Nanobody binding to a helical surface of a DUF4326 protein

The surface covered by this binder was a largely helical patch on the DUF4326 domain-containing protein from Ravarandavirus, where aromatic and aliphatic side chains lay among polar ones. The binder was a nanobody of 112 residues that met the patch with its three loops, CDR1, CDR2 and CDR3, and with part of its framework.

Target sequence: MQPPIIIASQRNLSPLLGYTDVRCDRASVLGNPFELTHESQRPQVCAAYKDYFGRNLVASIFTPGEPVKVGSYGLQIARTFKNPTPQQFVAELNRLYDLALSGVKLRLLCWCKPLPCHVDTIQEYLLFSIGYKVEIAPCQIKLF

Starting nanobody: EVQLVESGGGLVQAGGSLRLSCVASGITGNLVGMAWYRQPPGNERDWVATIDGEFTEYADSVKGRFTVSRDNAKNTLYLQMNSLEPEDTATYYCWDQRRDIWGQGTLVTVSS

The two are predicted to dock like this:
């Protein structure tokens, strides 16, 4: 059985039958605001993105028109960052959720794989949202 | 068709506790983007708490006293309310943000 949501790097990307490609780099409102200037920062950048992601989810309910402030994380902010509102951020997540729930298999595109990246957070949230149970070793199962 | 049904409201003395439940039916997938609101008598509906995935947030007036949680296996959202004050008297509603669906509400009355 094919996984409903996978991640691939846009570097040397090949067509994949049965999957719909979705950009999650900075061309997307889901793009990572935080620039990775040194490889040692990767865990910090991934953690910051996860926090930023959660702030958008919550803010979409009571301050949907006010972009989440990204300056407090102590990380360099990419010049191409779109600075979306929480409403825009969640609207894109809802679009992907609706597609996945309808049976469309998604391939989320980044530039970093196989290394950890912000798209890991997006994938985990979407898989949880559609009720997908991860078929891996128990110690690798993460629940929200 | 998705439906939300709240329960657990009632009369409680100030300083007491109550646990509200919101049971969702007709759901495909897990509950995400859920919130509690309350409407005090004669007033507008106010946001109380939000839970979405592992992320939670609370209105300042209830922080430290209320806890929102979820049981995915039962498709049930909870609101644990401790140290209740008369100002917490309201009809409490659960809300599914993605579907824009509200429950019928459950009345909580806190007497002094």
């Amino acid at each position: 059985m094919q996984p409903p949501i996978i991640i691939a790097s846009q570097r040397n990307l090949s067509p994949l039958l049965g999957y719909t490609d979705v950009r999650c780099d900075r061309a997307s409102v889901l793009g990572n605001p935080f620039e990775l200037t040194h490889e040692s920062q990767r865990p910090q950048v991934c953690a910051a993105y996860k926090d930023y992601f959660g702030r958008n989810l919550v803010a979409s309910i009571f301050t949907p028109g006010e972009p989440v402030k990204v300056g407090s994380y102590g990380l360099q902010i990419a010049r191409t960052f779109k600075n979306p509102t929480p409403q825009q951020f969640v609207a894109e997540l809802n679009r992907l959720y609706d597609l996945a729930l309808s049976g469309v298999k998604l391939r989320l595109l980044c530039w970093c794989k196989p290394l950890p990246c912000h798209v890991d957070t997006i994938q985990e949230y979407l898989l949880f949202s559609i009720g997908y149970k991860v078929e891996i070793a128990p110690c690798q199962i993460k629940l929200f | 068709e998705v439906q939300l049904v709240e329960s657990g409201g009632g009369l409680v003395q100030a300083g007491g506790s109550l646990r509200l439940s919101c049971v969702a039916s007709g759901i495909t997938g897990n509950l995400v983007g859920m919130a509690w609101y309350r409407q005090p008598p004669g007033n507008e509906r106010d946001w109380v708490a939000t839970i979405d995935g592992e992320f939670t947030e609370y209105a300042d007036s209830v922080k430290g006293r209320f806890t929102v949680s979820r049981d995915n296996a039962k498709n049930t959202l909870y609101l644990q309310m401790n140290s209740l004050e008369p100002e917490d008297t309201a009809t409490y509603y659960c809300w599914d943000q993605r579907r824009d669906i509200w429950g019928q509400g459950t009345l909580v009355t806190v007497s002094s």

All structures and changes in binding described here were computed, and none was checked by measurement. Residues are numbered sequentially along each chain, not by an antibody scheme. Each round made one or two replacements in the best design so far, called the reference.

1. The first round made T28I + R98F. In CDR1, T28 had touched target L101 and hydrogen-bonded through its backbone to target Y97, while R98 in CDR3 had hydrogen-bonded to target N94 and Y125. Relative to the starting design, predicted binding deteriorated sharply. The variant could not be placed reliably on the target, so its contacts were unknown and neither replacement could be blamed alone.

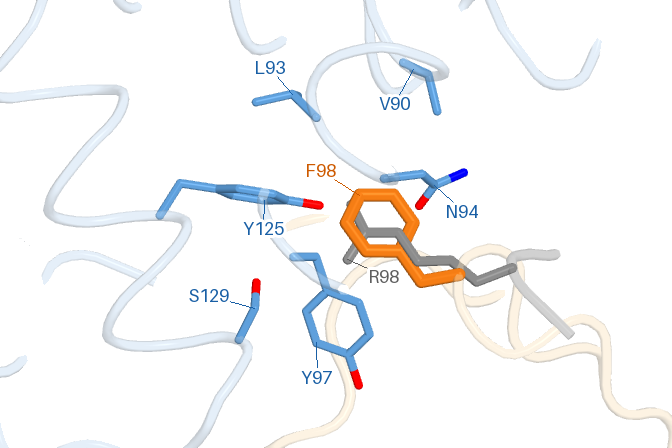
R98F beside target N94, Y97 and Y125, with the old side chain in gray, the new one in orange and target residues in blue. The close-ups each come from a single predicted structure, whose polar contacts are dashed; some don't hold up in repeat predictions, and the text doesn't count them.

2. R98D changed only the arginine that had bonded to target N94 and Y125. With this replacement, the target was predicted to find the nanobody a far looser partner. No trustworthy binding arrangement emerged. Aspartate is much shorter than arginine and opposite in charge, so it probably could not reproduce those hydrogen bonds.

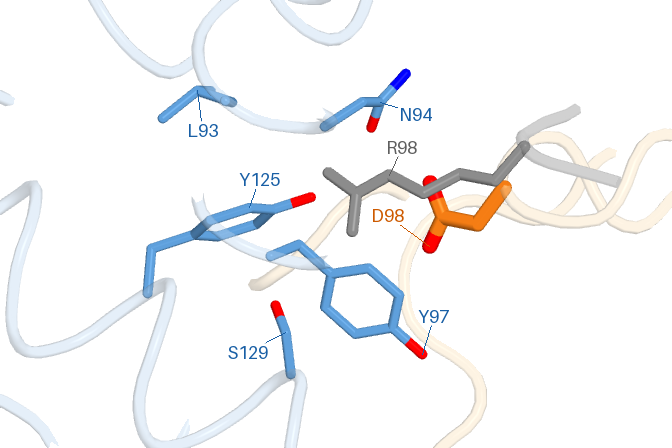
R98D, laid onto the earlier design's pose, near target N94, Y97 and Y125.

3. N30Y + Q97V altered CDR1 and CDR3. N30 had rested against target F128 and hydrogen-bonded to the backbone of that residue and of target S129; Q97 had bonded to target S60 and touched I61. The variant's modelled binding underperformed the reference. Y30 kept the backbone bond to S129 and reached target G131 but left F128, while V97 kept only I61. Each position had lost a hydrogen bond, and either loss may have mattered.

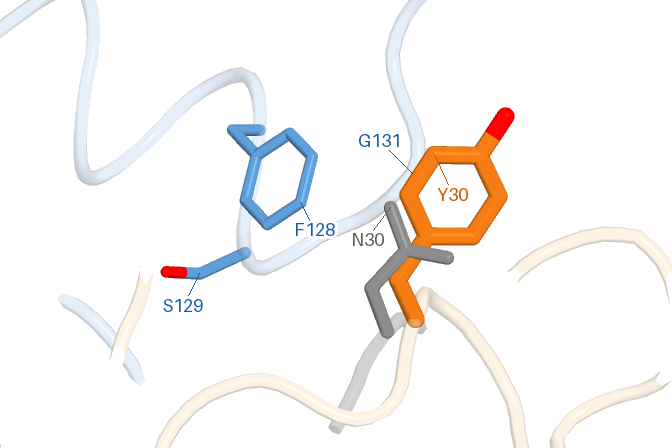
N30Y with target F128, S129 and G131.

4. F55L + R98V introduced two aliphatic side chains. F55 in CDR2 had lain across target K50, F53, G54 and L57, and R98 had bonded to target N94 and Y125. The computed outcome was a greatly destabilized complex. Its geometry was too uncertain for contacts to be read. Removing the arginine was a plausible cause, given round 2, but the effect of F55L was not isolated.

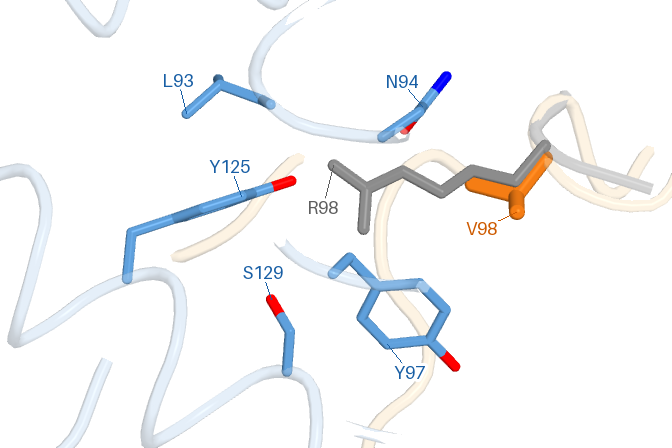
R98V, superimposed on the earlier design's pose, near target N94, Y97 and Y125.

5. N30D put a carboxylate in place of the CDR1 amide that had bonded to the backbone of target F128. Carrying it, the binder formed an interaction predicted to be far weaker, and the starting design remained the reference. No dependable placement was found. The two residues are nearly the same shape, but the aspartate side chain cannot donate a hydrogen bond to a backbone carbonyl, which may explain the loss.

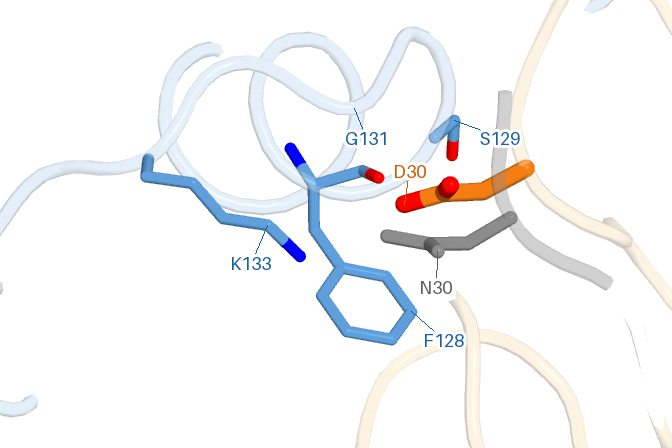
N30D with target F128, S129, G131 and K133.

6. Q97K replaced the CDR3 glutamine that had bonded to target S60 and touched I61. Its predicted consequence was improved binding, and the variant became the reference. K97 kept both contacts and added a hydrogen bond to the backbone of target L57. Nearby, binder R98 gained a salt bridge with target D98, while binder R99 lost its bond to target Y97. The benefit may have come from lysine's longer reach or from the adjustment of its neighbors.

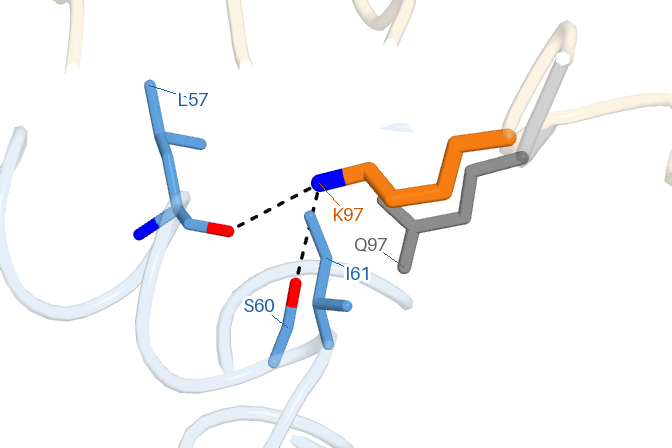
Q97K with target L57, S60 and I61.

7. V32L + D52V came next. V32 in CDR1 had touched target Y125 and S129; D52 in CDR2 had sat against target L57 and Y125, hydrogen-bonding to the tyrosine. The variant's predicted binding fell far short of the reference. L32 met target Y125 and F128, V52 met target L57 and V58, and binder K97 lost both its hydrogen bonds. Valine's inability to bond to Y125 was one likely cause, although the larger leucine could have contributed.

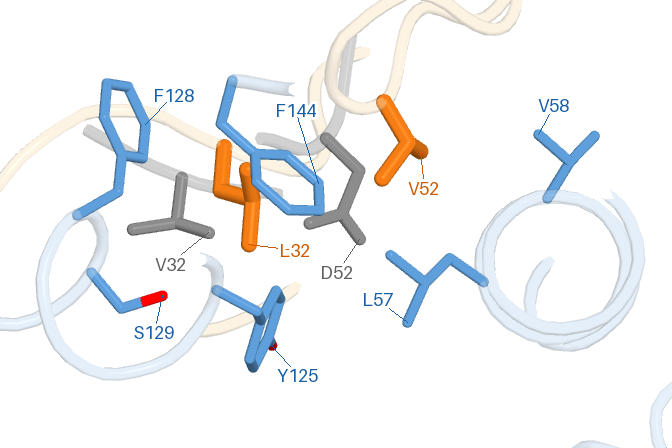
V32L + D52V with target L57, V58, Y125, F128 and S129.

8. D52E kept the charge but lengthened the side chain that had contacted target L57 and bonded to Y125. Against the reference, computed binding declined steeply. E52 retained only L57, and binder F55 came away from target F53 and L57. Negative charge alone appeared insufficient: the carboxylate probably had to sit at aspartate's distance from the backbone to meet the tyrosine.

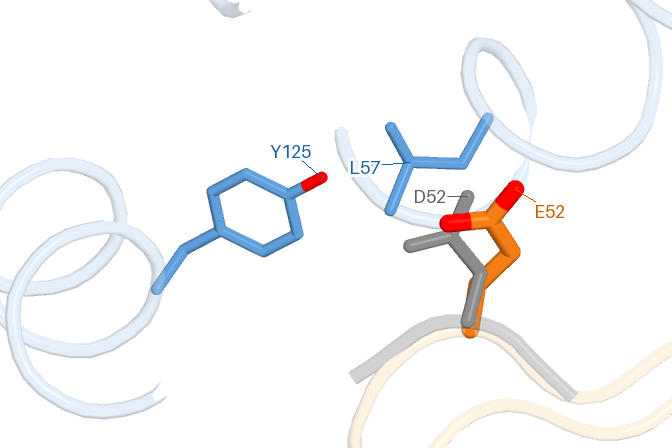
D52E with target L57 and Y125.

9. R98L replaced an arginine that, in this reference, bonded to target N94, lay against N94 and Y97, and paired with target D98. The resulting nanobody was expected to be a much looser partner. L98 touched only Y97, and in CDR2 binder D52 and F55 lost contacts too. Leucine supplied hydrocarbon but no charged, hydrogen-bonding tip, a lack that could account for every result at this position.

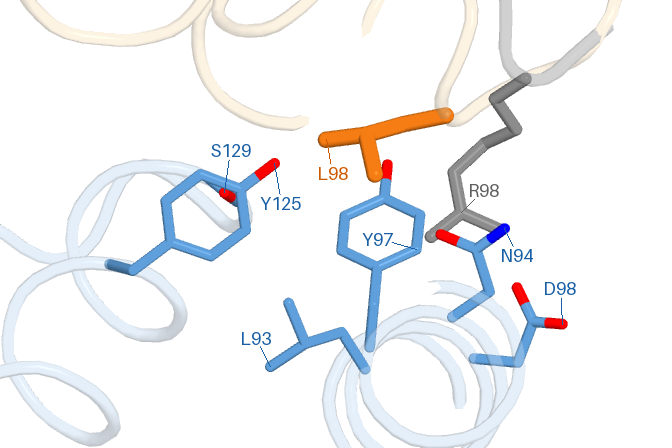
R98L with target N94, Y97, D98 and Y125.

10. T50A + K97S shortened two side chains. T50 in CDR2 had touched target I61, as had K97, which also bonded to target L57 and S60. In modelled binding the variant outperformed the reference, and both replacements were carried forward. A50 met target V58 and I61, whereas S97 only grazed I61. Binder R98 and R99 regained their bonds to target Y125 and Y97, respectively, and binder E57 reached target F62, though binder F55 and R70 lost contacts. Smaller residues may have let the loops settle differently. Neither replacement could take sole credit, but the lysine's bonds seemed dispensable here.

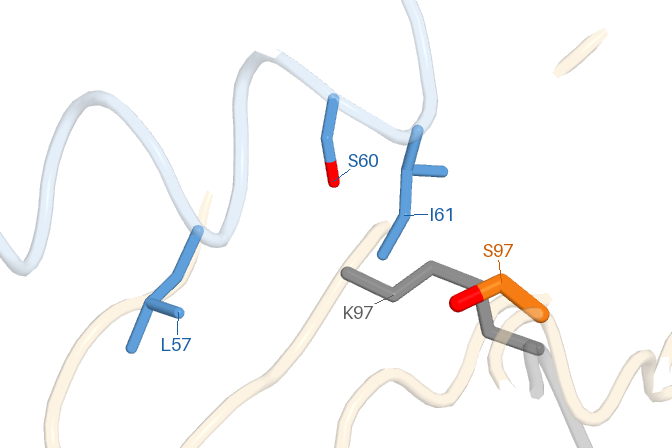
K97S with target L57, S60 and I61.

11. G53W placed an indole in CDR2, where glycine had merely brushed target F144. The predicted outcome was a more stable complex, and this variant became the reference. W53 lay among target K50, F53 and L57 on one side and T121, E124, Y125 and F128 on the other. It probably filled a vacant, largely hydrophobic space between helices, which apparently outweighed a new approach of binder E54 to the like-charged target E124.

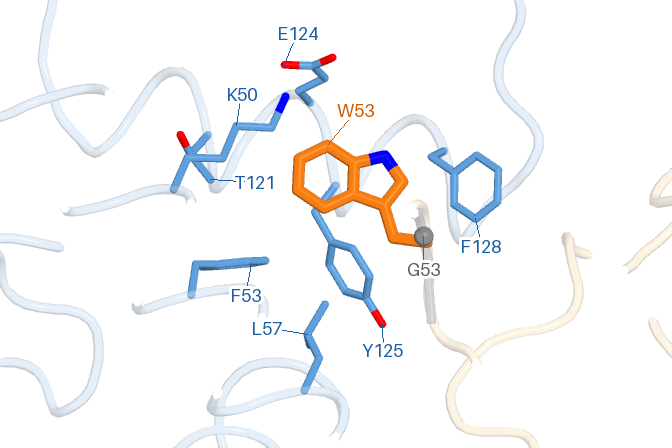
G53W with target K50, F53, L57, T121, E124, Y125 and F128.

12. D52Y + F55Y put two tyrosines into CDR2. D52 had touched target L57 and bonded to Y125, and F55 had covered target K50 and G54. Carrying the pair, the binder formed a weaker predicted interaction than the reference did. Y52 touched target L57, I61 and Y125 without the hydrogen bond, Y55 bonded to the backbone of target K50, and binder A50 lost target V58 and I61. Bulk at position 52 may have displaced the loop, but the two effects were not separated.

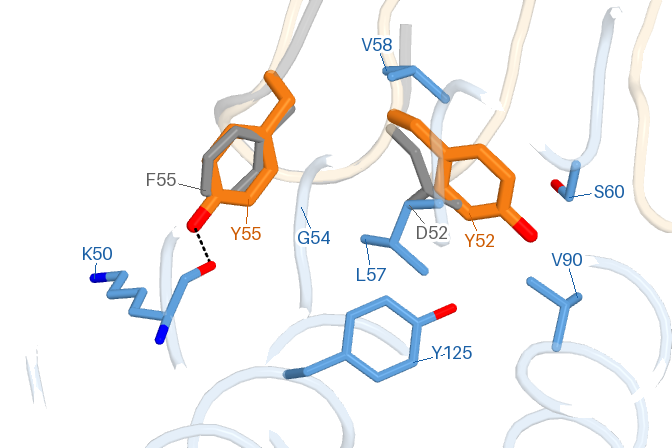
D52Y + F55Y with target K50, G54, L57 and Y125.

13. A50W + W95Y changed two residues that had touched target I61: A50, which also met target V58, and W95 in CDR3. As a consequence, computed binding worsened. W50 contacted target L57 and V58, Y95 made no lasting contact, and binder W53 lost target L57. The new tryptophan may have crowded W53, although the pairing left that uncertain.

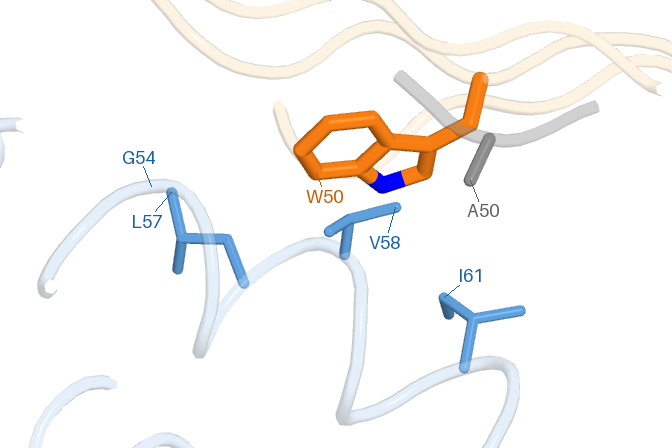
A50W with target G54, L57, V58 and I61.

14. W95I alone removed the CDR3 indole that had leaned on target I61. Relative to the reference, predicted binding stayed about the same, and the replacement was not kept. I95 had no consistent partner on the target. The indole's contact therefore seemed to contribute little, which pointed toward A50W as the costlier change in round 13 without proving it.

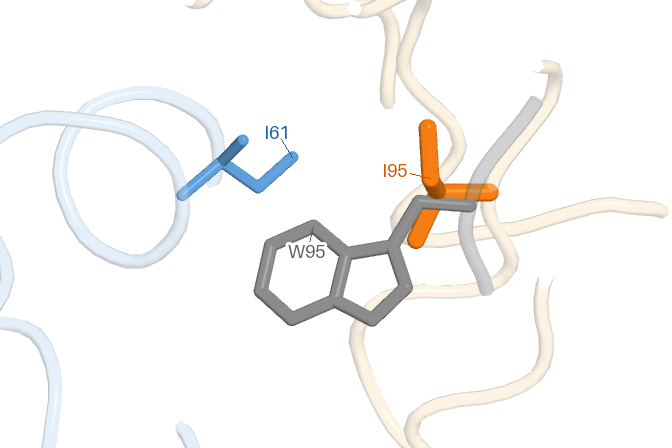
W95I with target I61.

15. D52T put a neutral, branched residue in place of the aspartate that had touched target L57 and bonded to Y125. The target was predicted to hold this variant far more loosely, and the reference stood. T52 met target L57 and V58 but not Y125, and binder A50 shifted from target V58 and I61 to F62. As with the other replacements at position 52, the missing bond to Y125 was a likely cause.

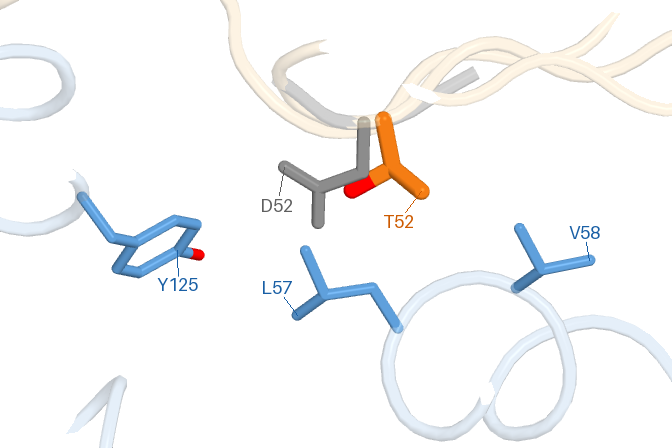
D52T with target L57, V58 and Y125.

The best design was the one from round 11, which differed from the start by T50A + G53W + Q97S. It was predicted to bind far better than the starting nanobody, and its interface was modelled with confidence.

Final nanobody: EVQLVESGGGLVQAGGSLRLSCVASGITGNLVGMAWYRQPPGNERDWVAAIDWEFTEYADSVKGRFTVSRDNAKNTLYLQMNSLEPEDTATYYCWDSRRDIWGQGTLVTVSS

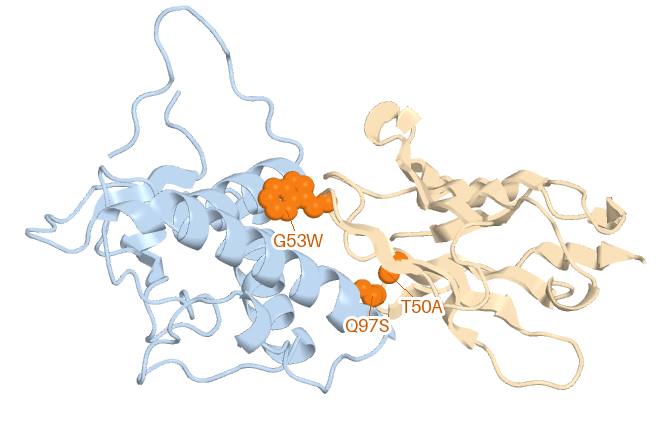
The whole final complex, with the target in pale blue, the binder in pale orange and the side chains that differ from the start as orange spheres.

For this target, the predictions favored a large aromatic side chain supported by precisely placed polar ones. Tryptophan at binder position 53 spanned the space between target F53 and L57 and target Y125 and F128. Aspartate at 52 bonded to target Y125, arginine at 98 to target N94 and Y125, and asparagine at 30 to the backbone of target F128. Near target I61, small residues at binder positions 50 and 97 were favored as a pair, while position 95 tolerated isoleucine. The predictions argued against hydrophobic or acidic residues at 98, an acid at 30, every alternative tried at 52, even glutamate, and, less certainly, bulk at 50.